# Mutations in a minibinder against an acyl carrier protein

A surface that mixes exposed nonpolar groups with charged ones poses two problems for a binder, which must cover the former closely and compensate any charge it shields from water. The site on this acyl carrier protein from Parasutterella excrementihominis was of that kind, with hydrophobic helical faces bordered by largely acidic residues. The structures described here were modeled, and every effect on binding is a prediction drawn from them, not a measurement.

Target sequence: MKQYTREEIYNEVVGIMNKLFEIPTDEITSESKLMDDLDLDSIDAVEMIVQLQKMTGKRIQPEQFQSVRTVNDVVDVLEKLLNENNQKN

Starting binder sequence (90 residues): SRPVTREMFDRKIEYARSVEDPEILRLFSILASIEFEVIANRLAGELTKEDYKEILAVAKKAASIQPSDPPQDLIDLIEEVKRLVLRNIN

Folding the sequences together gives this model.
Amino acid sequence: MKQYTREEIYNEVVGIMNKLFEIPTDEITSESKLMDDLDLDSIDAVEMIVQLQKMTGKRIQPEQFQSVRTVNDVVDVLEKLLNENNQKN
Amino acid sequence: SRPVTREMFDRKIEYARSVEDPEILRLFSILASIEFEVIANRLAGELTKEDYKEILAVAKKAASIQPSDPPQDLIDLIEEVKRLVLRNIN
């Protein structure tokens, strides 16, 4: 099973935001706030996450998004999901 | 920045009603719960008691599909939405 680097995950998230919402990639940073900076709402965020599930083939557990506010928060959740080989073992 | 409008609220309620995939509904409910508090504060006086009952219905639908041992933070979030509704139904 492929292990994803954090950089690869970030690029996928940014690519989806560009593709779905036409946000220029150079205007997105890891600190960008989904609602405040990028003007995304909860439905847009769901669409983004669903696209990421389709691209990665990984099941997303919704409870992992409780504190998602920024692009970095999305990357954090996806990194844990895509690298399910629990490193704390 | 994007203002919160009545149309945005209506769209979210309609989406929650139309979603059939329980995983998608759970994800939406988590993300929307944070936003519902913002919506209720910015549209105060424009939301009716029926609108608040719709928010509660979304929270209850999401709660019915939670795993048997949901994380406490998720429980707390859903309870915050319920308290928001109760405060506005008087």

In the starting model, binder helix 2 laid Leu27, Phe28, Ile30 and Leu31 across a patch that included target Ile43, Ala45, Val46, Ile49 and Pro62. Binder Arg2, Arg11 and Lys12 formed salt bridges with target Asp41, while binder Glu23 and Arg26 paired with target Arg59 and Glu63, respectively. Each trial introduced mutations into the parent, meaning the best binder up to that point.

## The Asp41 loop and the neighboring helical surface

In trial 1, predicted binding after R2E+L27I+F28L+A32G was far worse than that of the parent. The variant had no reliable placement on the target, so its new contacts could not be read. Glu2 reversed a charge that had paired with target Asp41. Ile27 and Leu28 reshaped side chains that had covered target Val46, and Gly32 may have loosened helix 2. Any of these could have contributed.

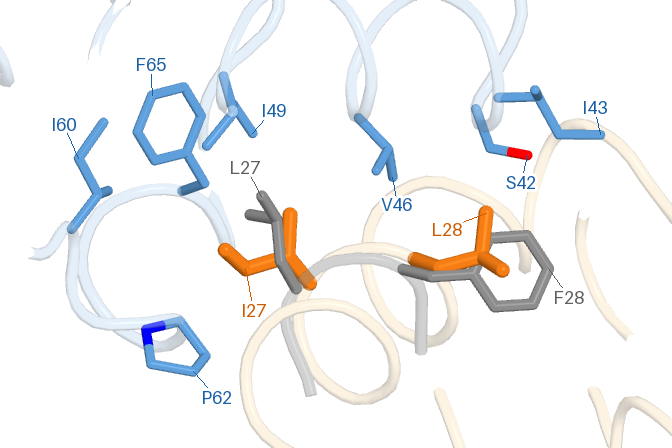
L27I and F28L near target Ile43, Val46, Ile49 and Pro62, with old side chains in gray, new ones in orange and target residues in blue. In every panel, a dashed line is a polar contact in that particular model; some don't hold up in repeat predictions, and the text doesn't count them.

Carrying R11Q+E23T+I34P+Q66N, the binder of trial 2 was expected to attach much less firmly. Again, no dependable complex emerged. Neutral Gln11 and Thr23 could not reproduce the salt bridges to target Asp41 and Arg59. Binder Ile34 and Gln66 had only grazed the target, but proline lacks the backbone NH needed for helical hydrogen bonding and might have distorted helix 2.

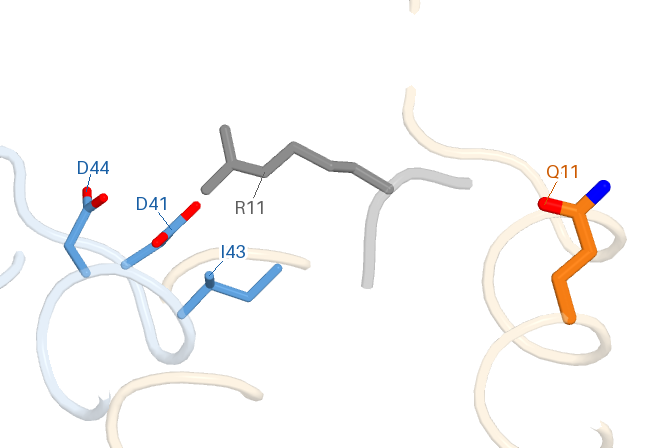
R11Q beside target Asp41, Ile43 and Asp44, with the variant overlaid on the parent's pose.

The predicted change in binding for R2Y+R26M+I30F+P71N, in trial 3, was a large decrease, and the binder's position was uncertain. The mutations removed the positive charges facing target Asp41 and Glu63. They also put a bulky ring where Ile30 had fitted against target Pro62 and Gln66, and replaced a proline that had rested on target Glu63. Their effects could not be separated.

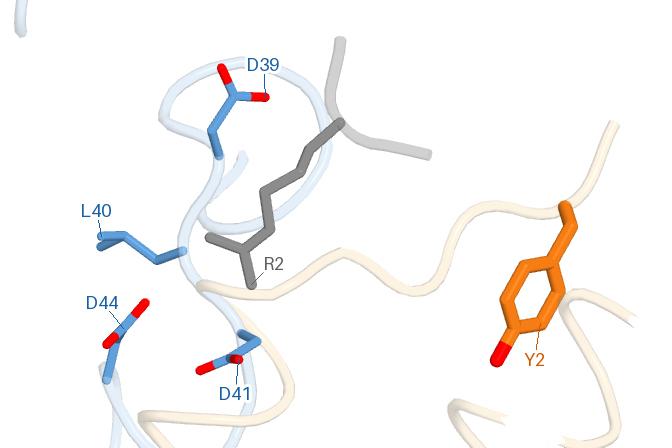
R2Y near target Asp39, Asp41 and Asp44, superimposed on the parent's pose.

## Around target Asp41, Ser42 and Ile43

In the modeling for trial 4, the R11E+K12L+F28I+E35M variant bound far less favorably than the parent and found no convincing orientation. Binder Glu35 had lain close to the like charge of target Asp41, so a neutral replacement could have relieved repulsion. However, it had also hydrogen-bonded to the side chain and backbone of target Ser42, which methionine could hardly imitate. The variant further gave up the salt bridges of Arg11 and Lys12 and the ring of Phe28.

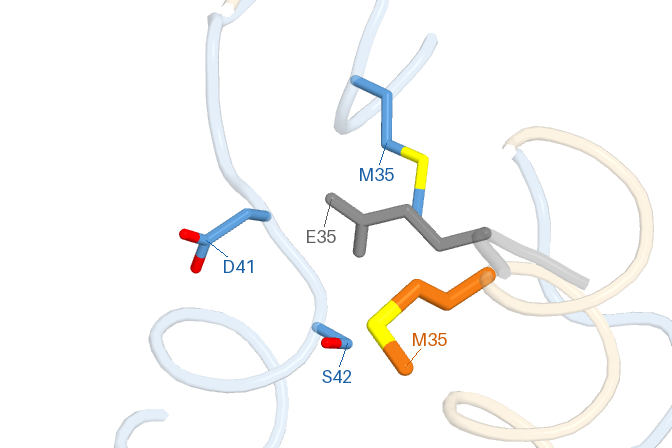
Binder mutation E35M near target Met35, Asp41 and Ser42, placed on the parent's pose.

Computed binding after K12R+I30Y+E35N+Q66H, in trial 5, was much weaker than the parent's, with no trustworthy arrangement of the chains. Arg12 conserved the charge beside target Asp41, and Asn35 could still form hydrogen bonds, although with a shorter reach toward target Ser42. That reach, or crowding of target Pro62 by Tyr30, might have been responsible. The binder's Gln66 had made little contact to lose.

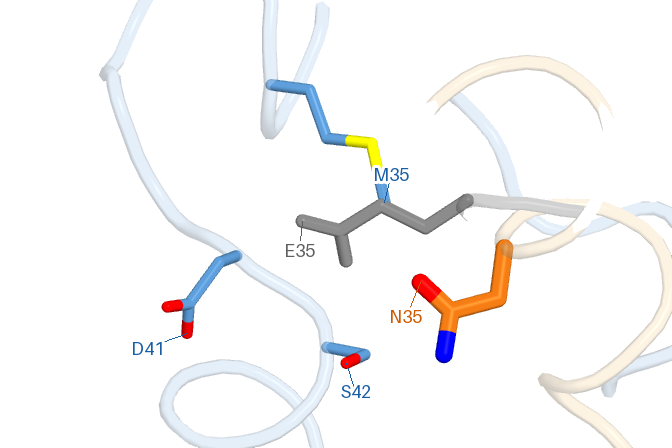
E35N with target Met35, Asp41 and Ser42, laid over the parent's pose.

With R11Y alone, the binder of trial 6 was predicted to hold the target much less firmly. Arg11 had both formed a salt bridge with target Asp41 and leaned against Ile43, whereas the variant could not be placed with confidence. Tyrosine offered nonpolar surface but no charge, suggesting that a flexible, cationic side chain mattered at this acidic edge.

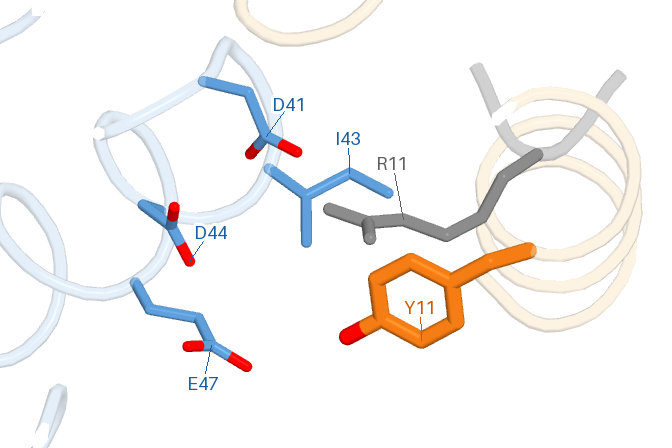
R11Y among target Asp41, Ile43, Asp44 and Glu47.

For R2Y+R26Y+L27E+E35A, in trial 7, the computed change was a steep fall in binding, leaving the interface undefined. Glu27 put a carboxylate where leucine had covered target Val46, Ile49 and Pro62, a setting in which burial of charge would probably be costly. Two salt-bridging arginines were also removed, and the Ala35 side chain could not hydrogen-bond to target Ser42.

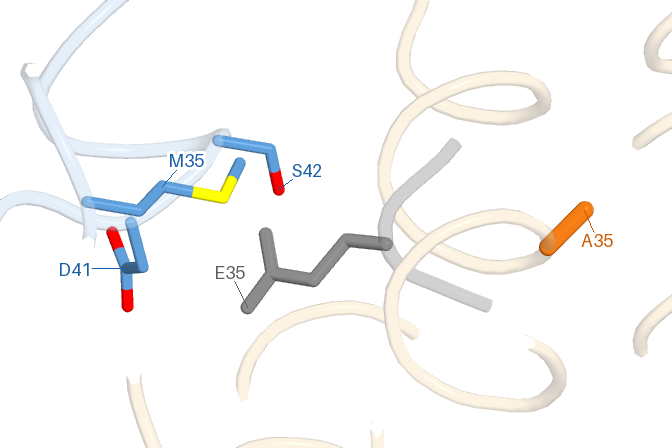
E35A near target Met35, Asp41 and Ser42, with the variant set on the parent's pose.

In trial 8, the modeled Y15F variant bound far less favorably than the parent and lacked a well-defined binding position. Binder Tyr15 had packed against target Ile43, and phenylalanine retained the ring while omitting only the hydroxyl. The contacts did not explain so large an effect.

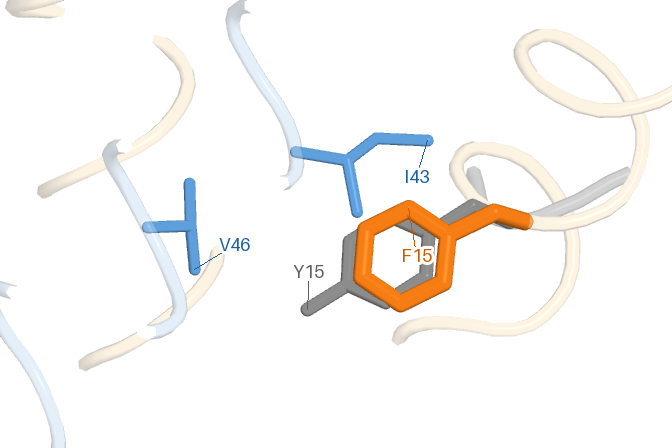
Y15F beside target Ile43 and Val46, overlaid on the parent's pose.

## The surface from Ile43 to Pro62 and its rim

Binding after R11H+L27V+I34V+Q66E, in trial 9, was predicted to be far poorer than the parent's, and no credible complex was obtained. Histidine is shorter than arginine and mostly neutral, making it an unlikely substitute opposite target Asp41. Val27 had less reach than leucine toward target Val46, Ile49 and Pro62. Binder Glu66 also added a negative charge at a position near target Glu63.

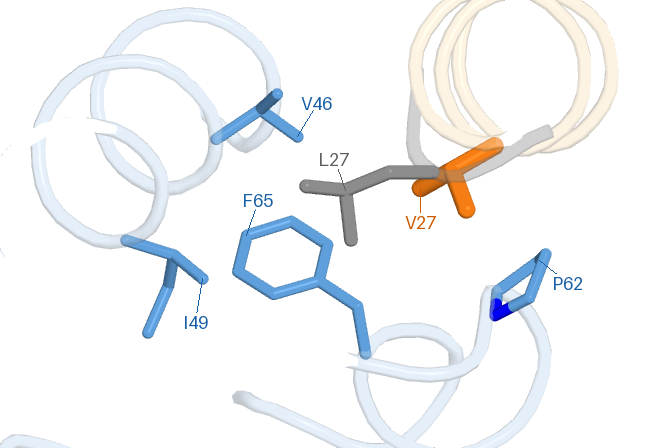
L27V facing target Val46, Ile49, Pro62 and Phe65.

Bearing R2Y+K12R+L27M+E35P, the binder of trial 10 was expected to attach far more weakly. Its orientation was unresolved. Arg12 and Met27 were chemically conservative, but Tyr2 forfeited a salt bridge to target Asp41. Pro35 removed the carboxylate beside target Ser42 and may have bent helix 2, so the trial said little about methionine itself.

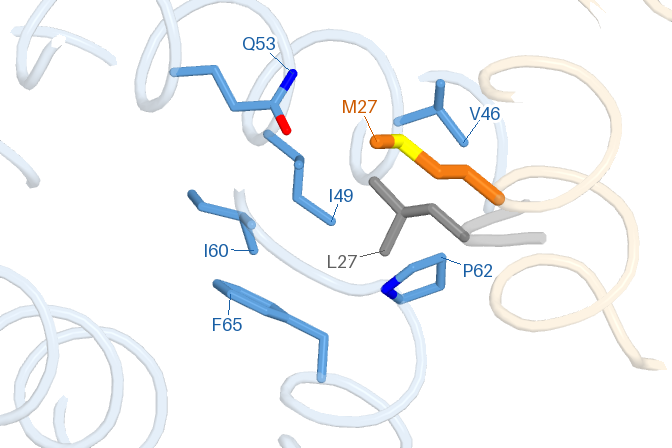
L27M near target Val46, Ile49, Ile60, Pro62 and Phe65.

The predicted effect of Y15I+E23A+D73S+L74Y, in trial 11, was a large loss of binding, without a reliable docked arrangement. Ile15 replaced the ring that had met target Ile43, and Ala23 could not pair with target Arg59. In binder helix 4, Asp73 had scarcely reached target Gln66, while Leu74 had rested against Glu63, where tyrosine may have been too large. No single cause could be identified.

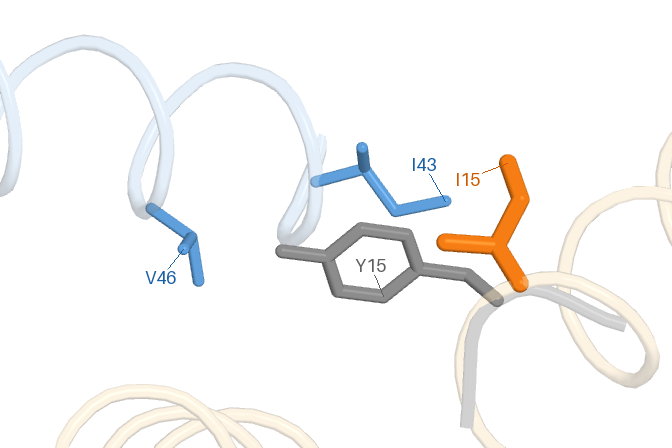
Y15I next to target Ile43 and Val46, superimposed on the parent's pose.

As modeled in trial 12, the L27V+F28Y+L31A+Q66I variant bound much less favorably than the parent, and its contacts could not be assigned. It shortened both leucines that had touched target Val46 and added a hydroxyl to the ring covering Ser42, Ile43 and Val46. The combination may have disturbed nonpolar packing, but it did not show which mutation was costly. The starting design was still the parent.

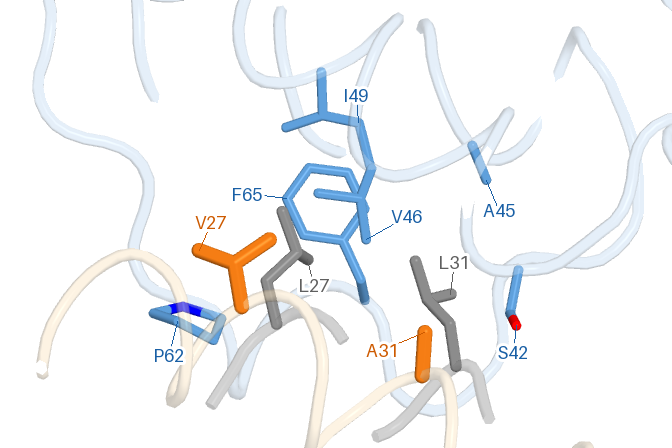
L27V and L31A near target Ser42, Ala45, Val46, Ile49 and Pro62, laid onto the parent's pose.

## The Ala45 patch and the Arg59 to Glu63 edge

In trial 13, predicted binding after L31V was far better than that of the parent. Val31 kept leucine's contacts with target Ser42 and Ala45 but no longer reached Val46. Elsewhere, binder Ile34 gained packing against target Met35, Glu35 against Ser42, and Glu37 formed a salt bridge with target Arg69. Binder Lys12 lost its packing and salt bridge with target Asp41, and Pro71 left target Glu63.

This redistribution suggested that leucine's particular shape had kept helix 2 from seating well. The L31V variant became the parent.

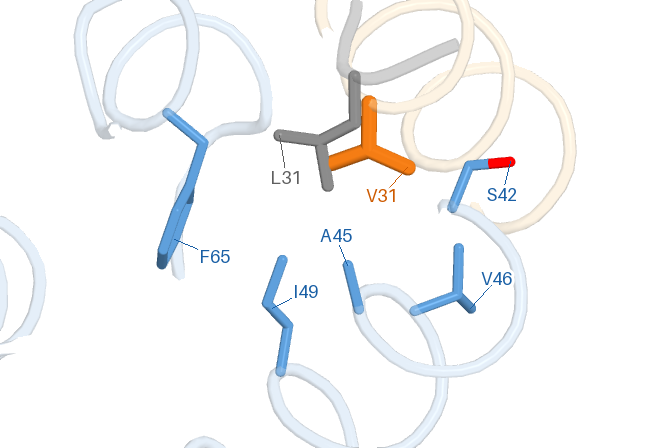
L31V against target Ser42, Ala45, Val46, Ile49 and Phe65.

Carrying R26Y, the new parent was predicted in trial 14 to attach much less firmly, and the complex became uncertain. Binder Arg26 had lain against target Pro62 and formed a salt bridge with Glu63. A rigid, neutral ring could supply packing but not that charge pair, which plausibly accounted for the loss. Arg26 was retained.

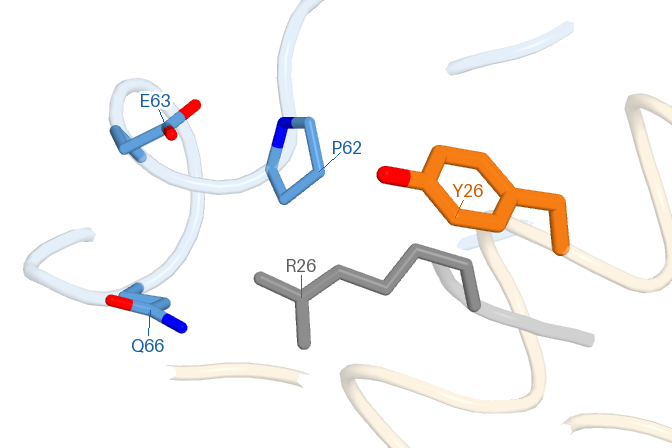
R26Y beside target Pro62, Glu63 and Gln66.

For V31A, in trial 15, the computed change in binding was essentially none. Ala31 touched target Ser42 but no longer Ala45, while binder Leu27 lost contact with target Val46 and Ile30 with Pro62. These losses carried no evident penalty, implying that position 31 did not need to be filled and that alanine alone was unlikely to explain trial 12. The parent kept Val31.

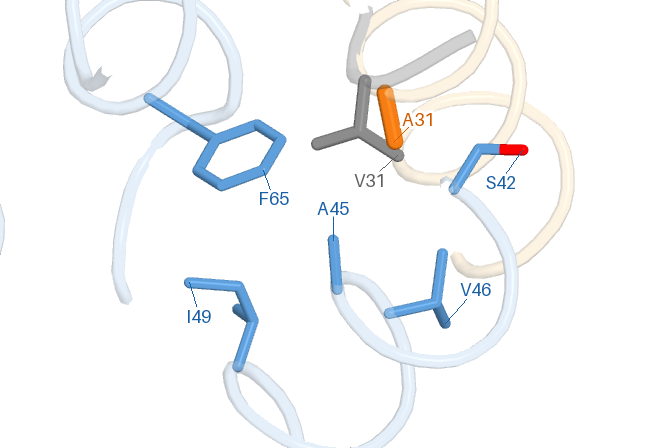
V31A near target Ser42, Ala45, Val46, Ile49 and Phe65.

In the modeled complex of trial 16, the Y15F+E23Y+V31F+G45K variant bound more favorably than the parent. Phe31 preserved the contacts with target Ser42 and Ala45 and extended to Met35, Ile49 and Phe65. Tyr23 gave up glutamate's salt bridge with target Arg59 but packed against Gln53, Arg59, Ile60 and Pro62, and hydrogen-bonded to Gln53 and the Ile60 backbone. Phe15 stayed on target Ile43, and binder Lys45, like the glycine before it, made no persistent contact.

Binder Lys12 regained its salt bridge with target Asp41, Arg26 added packing on Glu63, and Leu27 reached Phe65, while a salt bridge from binder Arg42 to target Asp36 disappeared. The wider coverage by Tyr23 and Phe31 was a plausible source of the gain, although neither mutation was tested alone. The fit of phenylalanine suggested that leucine's drawback had been shape more than size, and Y15F, unfavorable in trial 8, was accommodated in this context. All four mutations were kept.

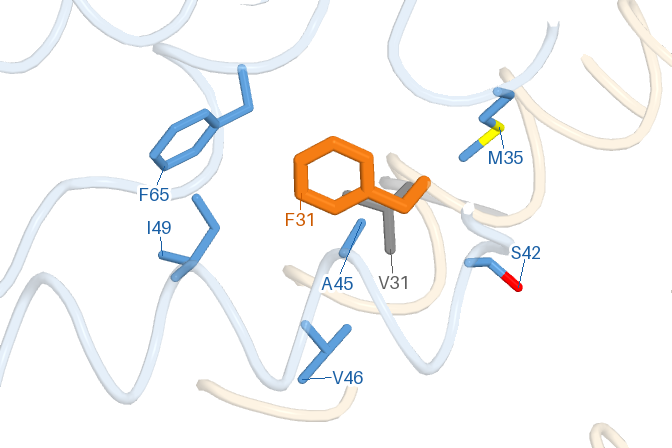
V31F among target Met35, Ser42, Ala45, Val46, Ile49 and Phe65.

## Side-chain preferences across the interface

The best design overall was that of trial 16, which differed from the start by Y15F+E23Y+L31F+G45K. It had a confidently modeled interface and was predicted to bind far better than the starting design.

Final binder sequence: SRPVTREMFDRKIEFARSVEDPYILRLFSIFASIEFEVIANRLAKELTKEDYKEILAVAKKAASIQPSDPPQDLIDLIEEVKRLVLRNIN

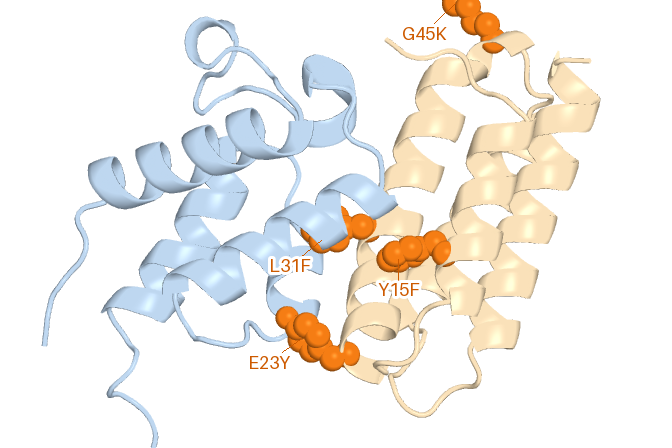
The whole final complex, with the target in pale blue, the binder in pale orange and side chains differing from the start as orange spheres.

The predictions favored a nonpolar face on helix 2, with binder Leu27, Phe28, Ile30 and position 31 covering target Ile43, Val46, Ile49, Pro62 and Phe65. At position 31, valine and alanine were preferable to leucine, and phenylalanine served in the best combination. That combination also included a tyrosine at position 23, able both to pack and to hydrogen-bond near target Gln53 and Ile60, and an aromatic ring at position 15 over Ile43.

Around this core, the models favored complementary charge. The clearest cases were binder Arg11 opposite target Asp41 and Arg26 opposite Glu63, since tyrosine at either position alone sharply weakened predicted binding. Binder Arg2 and Lys12 also engaged Asp41, Asp21 and Glu37 paired with target Arg59 and Arg69, and Glu35 hydrogen-bonded to Ser42. The predictions argued against removing the arginines and, less decisively because the mutations came in groups, against replacing Glu35, burying charge at position 27 or putting proline in helix 2.